Biochemist: A lone phenylalanine sits among the lysines and glutamates of this site on a bacterial MerR family transcriptional regulator.

The target is: MRTSDILKKLNIPRHKLYYLEQKGYIKPKRIPMGELEAREYSDEEFRKLELIWKYLQSGFKHKIAYEKAMEEMESPKLKLDPQPQKTGPTESKT

The starting nanobody is: EVQLVESGGGLVQPGGSLRLSCAASGFTFNNYAMSWVRQAPGKGLEWVSYISLYGVIANYADSVKGRFTISRDNSKNTLYLQMNSLRAEDTASYYCARETFTGRRYDVWGQGTLVTVSS

Structural biologist: Every structure and effect here is computed by modelling the complex, not measured. Numbering runs sequentially along each chain, without an antibody scheme.

Biochemist: How does Glu99Ala, in the binder's CDR3, affect affinity?

Structural biologist: Glu99 rests against target Leu78. Predicted affinity increases, and this variant becomes the parent. Alanine only grazes Leu78, so the benefit may come from removing a charge beside a hydrophobic side chain.

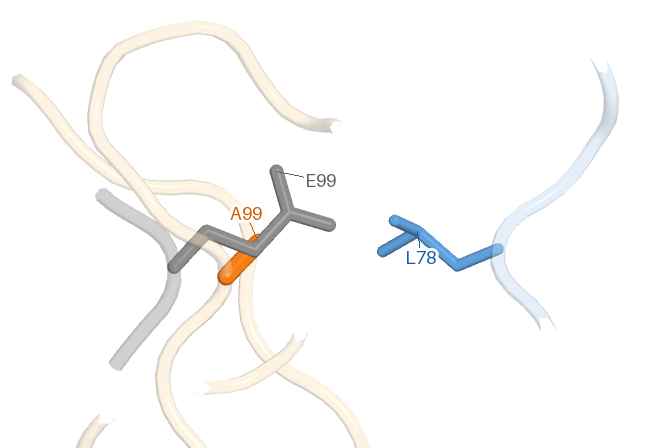
Glu99Ala beside target Leu78, with the old side chain gray, the new one orange and target residues blue. These views use one predicted model apiece and draw its polar contacts as dashes; a bond that most other predictions lack is treated as absent in the text.

Biochemist: Does Phe101Gln make the binder less effective?

Structural biologist: Phe101 in CDR3 lies against target Lys54, Tyr55 and Ser58, with a backbone hydrogen bond to Lys54. Yes, predicted binding is far weaker, so the parent stays. The variant has no reliable placement, suggesting that a polar amide cannot replace the ring's packing.

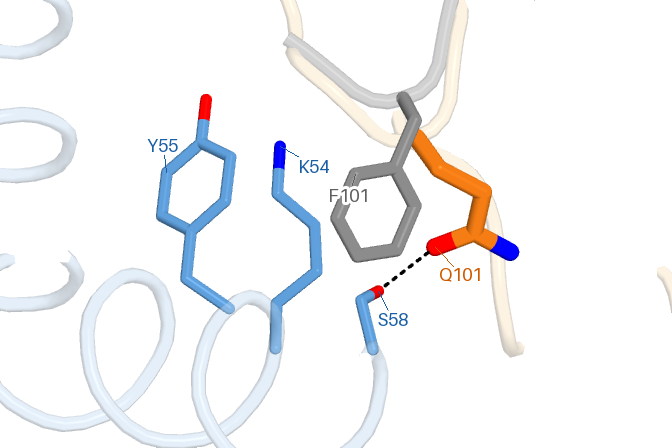
Phe101Gln with target Lys54, Tyr55 and Ser58.

Biochemist: Does binding go down with Asn31Lys, Ser52Thr and Ala99Tyr?

Structural biologist: Asn31 in CDR1 contacts target Lys54, while Ser52 in CDR2 and Ala99 brush target Glu50 and Leu78, respectively. Yes, predicted binding falls sharply, and no dependable pose emerges. Repulsion between lysines or crowding by tyrosine could contribute, but neither is isolated.

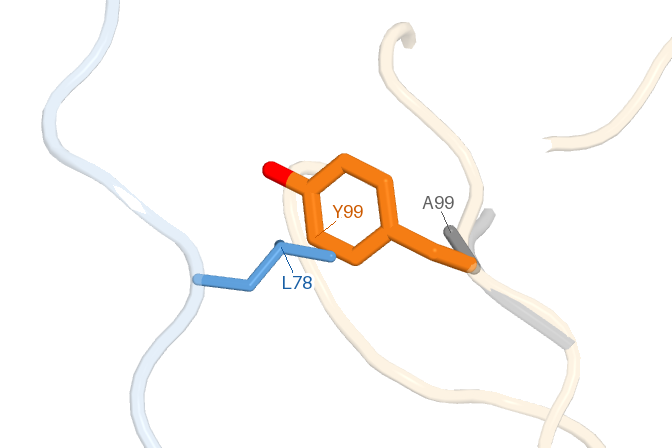
Ala99Tyr, laid onto the parent's pose, near target Leu78.

Biochemist: Tell me plainly whether Asn31Trp with Arg104Lys helps or harms.

Structural biologist: Asn31 meets target Lys54, and Arg104 in CDR3 skims target Leu78. The pair helps predicted binding, and both substitutions carry forward. Trp31 spans target Lys54, Gln57 and Ser58, while Lys104 lightly touches target Glu71, Ser75, Leu78 and Lys79. The broad indole plausibly covers more helix, though the lysine may share the credit.

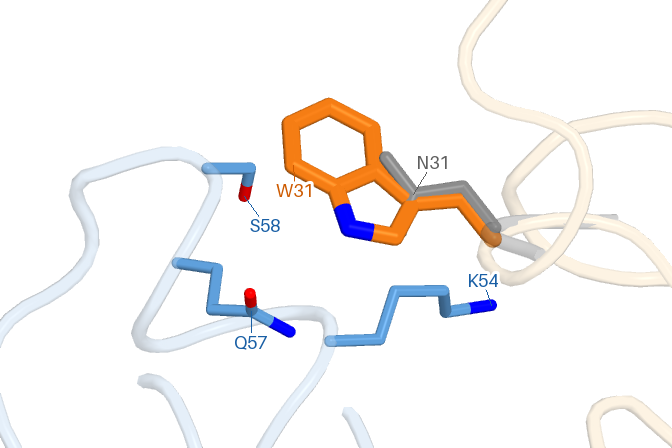
Asn31Trp with target Lys54, Gln57 and Ser58.

Biochemist: Sort the variant with Trp31Asn, Ile57Ala and Thr102Gly: stronger, weaker or unchanged?

Structural biologist: Trp31 covers that helical patch, Ile57 in CDR2 leans on target Arg47, and Thr102 in CDR3 grazes target Tyr55 and Glu72. Much weaker, by prediction. Asn31 keeps only target Lys54, Ala57 scarcely reaches Arg47, and Gly102 retains the same faint contacts. Lost packing at binder positions 31 and 57 is a likely cause.

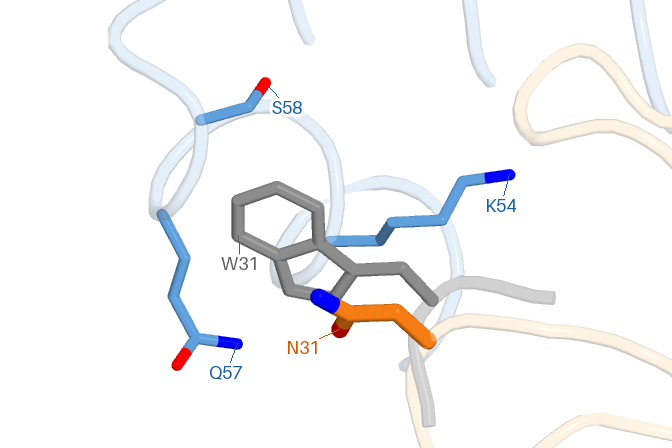
Trp31Asn with target Lys54, Gln57 and Ser58.

Biochemist: Evaluate the effect of Gly103Asn on affinity.

Structural biologist: Gly103 in CDR3 just reaches target Glu72 and Leu78. Computed affinity decreases greatly, with no trustworthy pose. Those slight contacts explain little; the loop may need glycine's small size or unusual backbone angles.

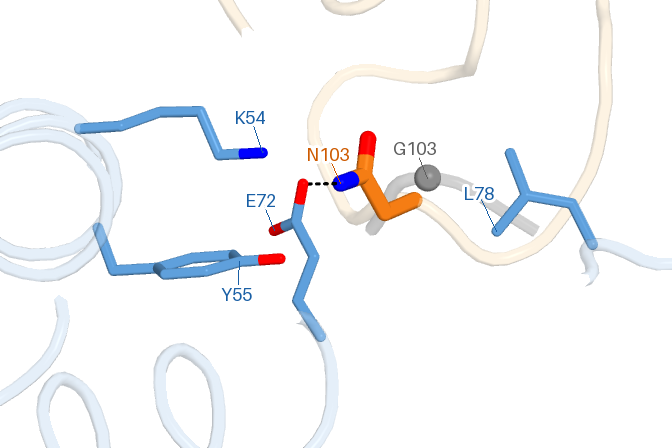
Gly103Asn with target Lys54, Tyr55, Glu72 and Leu78.

Biochemist: Do Tyr50Asn and Leu53Ser, both in CDR2, render the binder less effective?

Structural biologist: In this parent, Tyr50 contacts target Leu78. Leu53 nestles against target Glu50, Leu51 and Lys54, with a backbone hydrogen bond to Glu50. Yes, it is predicted to be far less effective, and its placement is uncertain. Two smaller polar residues probably surrender too much hydrophobic surface.

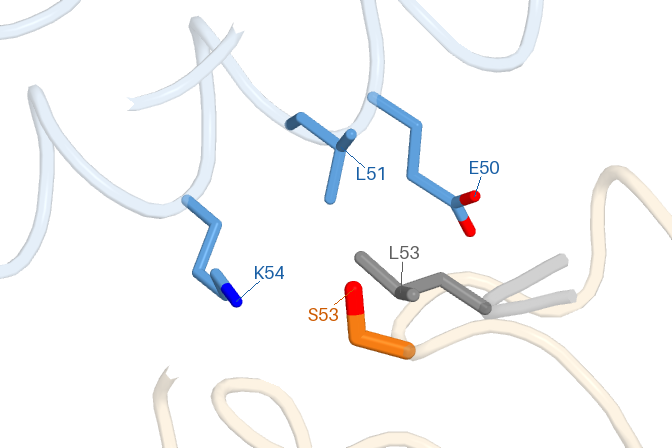
Leu53Ser with target Glu50, Leu51 and Lys54.

Biochemist: After Tyr50Lys, Ala99Arg and Asp107Pro, does binding drop?

Structural biologist: Tyr50 rests on target Leu78, Ala99 brushes it, and Asp107 in CDR3 has no consistent partner. Yes, modelled binding drops steeply, leaving no convincing pose. Positive charges near that leucine may be costly, or proline may distort the loop.

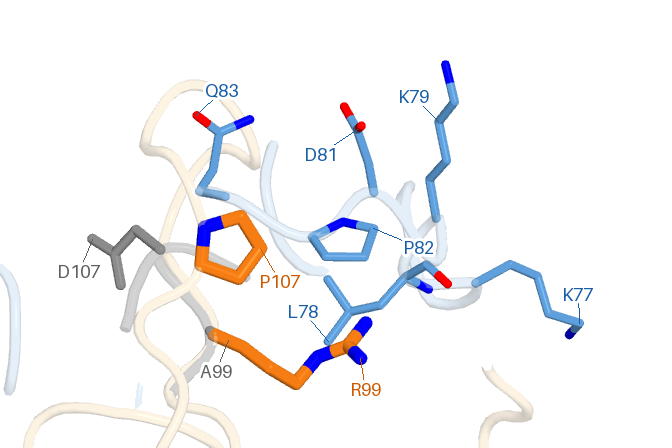
Ala99Arg and Asp107Pro, laid onto the parent's pose, with target residues including Lys77, Leu78 and Lys79.

Biochemist: Does Val56Met with Asp107Gly help or harm?

Structural biologist: Val56 in CDR2 fits against target Met1, Lys9, Asp43 and Phe46, that lone phenylalanine; Asp107 has no lasting contact. The pair harms predicted binding, so the parent stays. Met56 loses Asp43, and binder Tyr54 loses its backbone hydrogen bond to target Glu50, although Ala99 settles against target Leu78. The longer methionine may displace CDR2, or glycine may loosen CDR3.

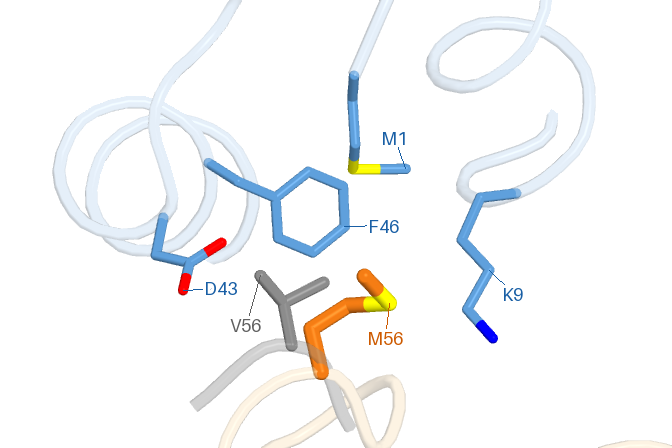
Val56Met with target Met1, Lys9, Asp43 and Phe46.

Biochemist: Where do Ser52Thr, Tyr54His and Thr100Asp together fall: stronger, weaker or unchanged?

Structural biologist: Ser52 grazes target Glu50. Tyr54 lies against target Lys9, Leu10, Phe46 and Glu50, with that backbone bond, and Thr100 in CDR3 has no regular partner. Stronger, by prediction, and all three enter the parent.

His54 keeps target Lys9, Leu10, Phe46 and the backbone bond, and adds another hydrogen bond to Glu50. Thr52 brushes target Arg47 and Glu50, while Asp100 makes no steady contact. The pose shifts: Trp31 gains a hydrogen bond to target Gln57, and Leu53 loses its backbone bond to Glu50. Histidine may suit this mixed patch by offering both a ring and a hydrogen bond donor, but its contribution is not isolated.

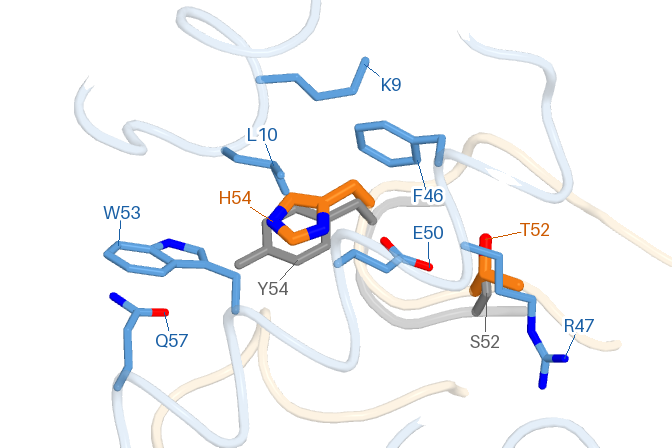
Tyr54His and Ser52Thr with target residues including Lys9, Leu10, Phe46, Arg47 and Glu50.

Biochemist: What do Thr52Ser, Ile57Met and Tyr106Ile do to affinity?

Structural biologist: Thr52 skims target Arg47 and Glu50, Ile57 contacts target Asp43 and Arg47, and Tyr106 in CDR3 covers target Leu78 and Leu80. Expected affinity decreases, and the variant is dropped. Ser52 brushes only Glu50, Met57 keeps both partners, and Ile106 loses Leu80. That loss may outweigh new packing by binder Ala99 on target Leu78 and binder Arg105 on target Gln83.

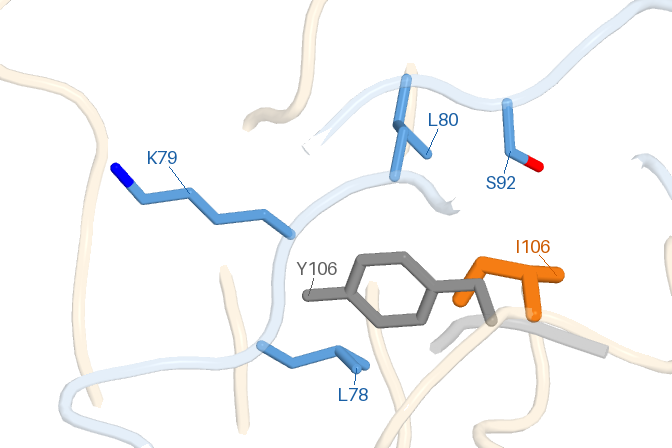
Tyr106Ile with target Leu78, Lys79, Leu80 and Ser92.

Biochemist: Is the binder less effective with Thr52Lys?

Structural biologist: Thr52 makes only glancing contact with target Arg47 and Glu50. Yes, far less effective in the prediction, with no reliable pose. Although lysine could pair with glutamate, it probably lacks room here, and Arg47 may repel it.

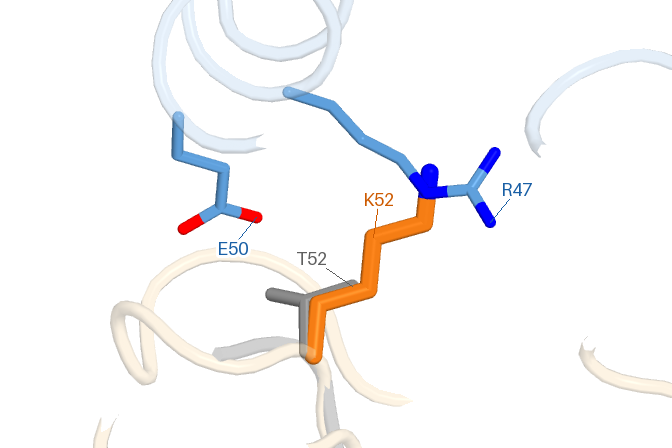
Thr52Lys, laid onto the parent's pose, with target Arg47 and Glu50.

Biochemist: Does binding fall after Leu53Phe and Tyr106Asn?

Structural biologist: Leu53 sits against target Glu50, Leu51 and Lys54, and Tyr106 against target Leu78 and Leu80. Yes, predicted binding falls a long way, and the arrangement becomes uncertain. Phenylalanine may crowd the helix, while asparagine may leave the two loop leucines uncovered.

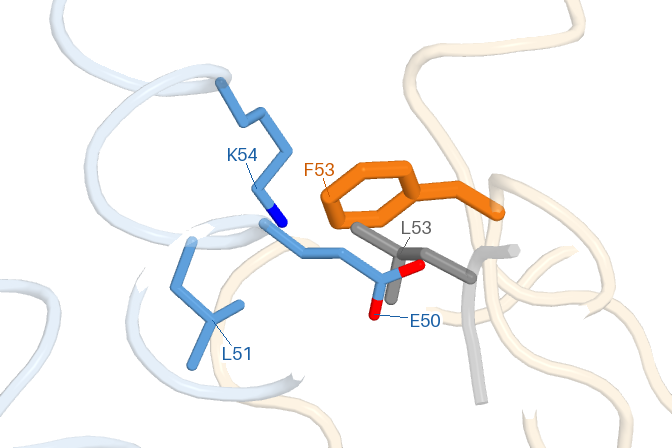
Leu53Phe with target Glu50, Leu51 and Lys54.

Biochemist: Plainly, does Gly103Lys help or harm?

Structural biologist: Gly103 now lightly touches target Glu72, Ser75 and Leu78. The substitution severely harms modelled binding, and no credible pose appears despite the nearby glutamate. As with asparagine, the loop seems to have trouble accommodating a side chain here.

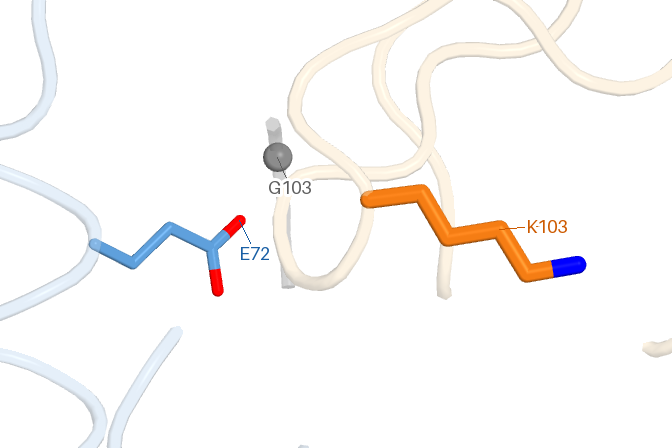
Gly103Lys, laid onto the parent's pose, near target Glu72.

Biochemist: Classify Val56Asn with Ile57Tyr and Tyr106Ile: stronger, weaker or unchanged?

Structural biologist: Val56 meets target Met1, Lys9, Asp43 and Phe46; Ile57 meets target Asp43 and Arg47; Tyr106 meets target Leu78 and Leu80. Much weaker, as computed, and without a dependable placement. Three packing residues change shape or polarity together, so any could be responsible.

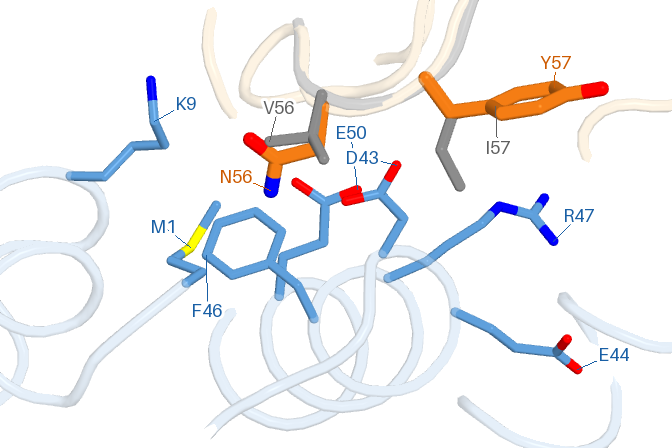
Val56Asn and Ile57Tyr, laid onto the parent's pose, with target residues including Asp43, Phe46 and Arg47.

Biochemist: Evaluate Ile57Tyr alone.

Structural biologist: Ile57 lies across target Asp43 and Arg47. Predicted affinity decreases greatly, so the parent stands. Tyr57 finds no stable contact, and the pose shifts, bringing binder framework Leu45 against target Pro84. The ring is probably too bulky, which could also account for the preceding result.

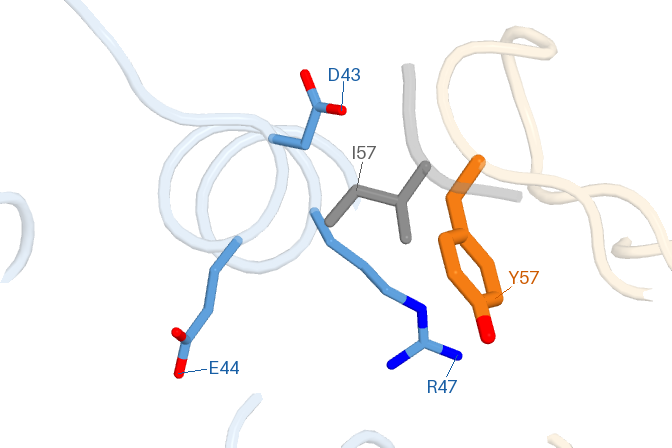
Ile57Tyr with target Asp43, Glu44 and Arg47.

Biochemist: Which design is best overall?

Structural biologist: The one carrying Asn31Trp, Ser52Thr, Tyr54His, Glu99Ala, Thr100Asp and Arg104Lys. It is predicted to bind far better than the start, with a confidently modelled interface.

Its sequence is: EVQLVESGGGLVQPGGSLRLSCAASGFTFNWYAMSWVRQAPGKGLEWVSYITLHGVIANYADSVKGRFTISRDNSKNTLYLQMNSLRAEDTASYYCARADFTGKRYDVWGQGTLVTVSS

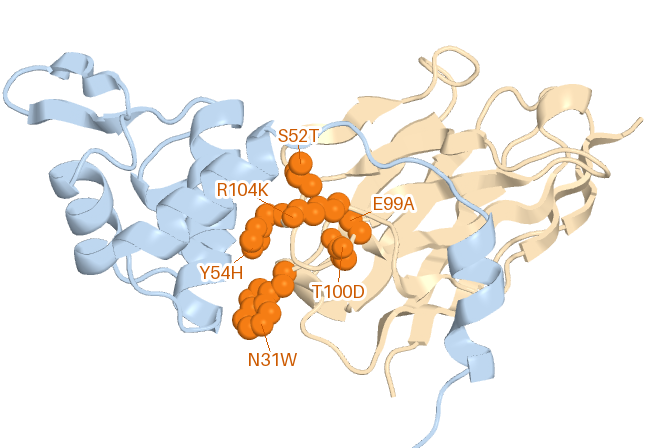
The final complex, with the target pale blue, the binder pale orange and side chains that differ from the start as orange spheres.

Biochemist: What does this target want from a binder?

Structural biologist: The predictions favor aromatic rings along the helix around target Lys54 and Ser58: binder Phe101 and, on less direct evidence, Trp31. In CDR2 they favor aliphatic Leu53, Val56 and Ile57, a small residue at 52, and His54 hydrogen bonding to target Glu50. Binder Tyr106 covers target Leu78 and Leu80, with framework Val37, Leu45 and Trp47 also against Leu80, while binder Lys104 forms a salt bridge with target Glu71.

Single substitutions in the binder give the clearest guidance. The predictions prefer alanine to glutamate at 99, favor keeping glycine at 103, and argue against glutamine at 101, lysine at 52 and tyrosine at 57.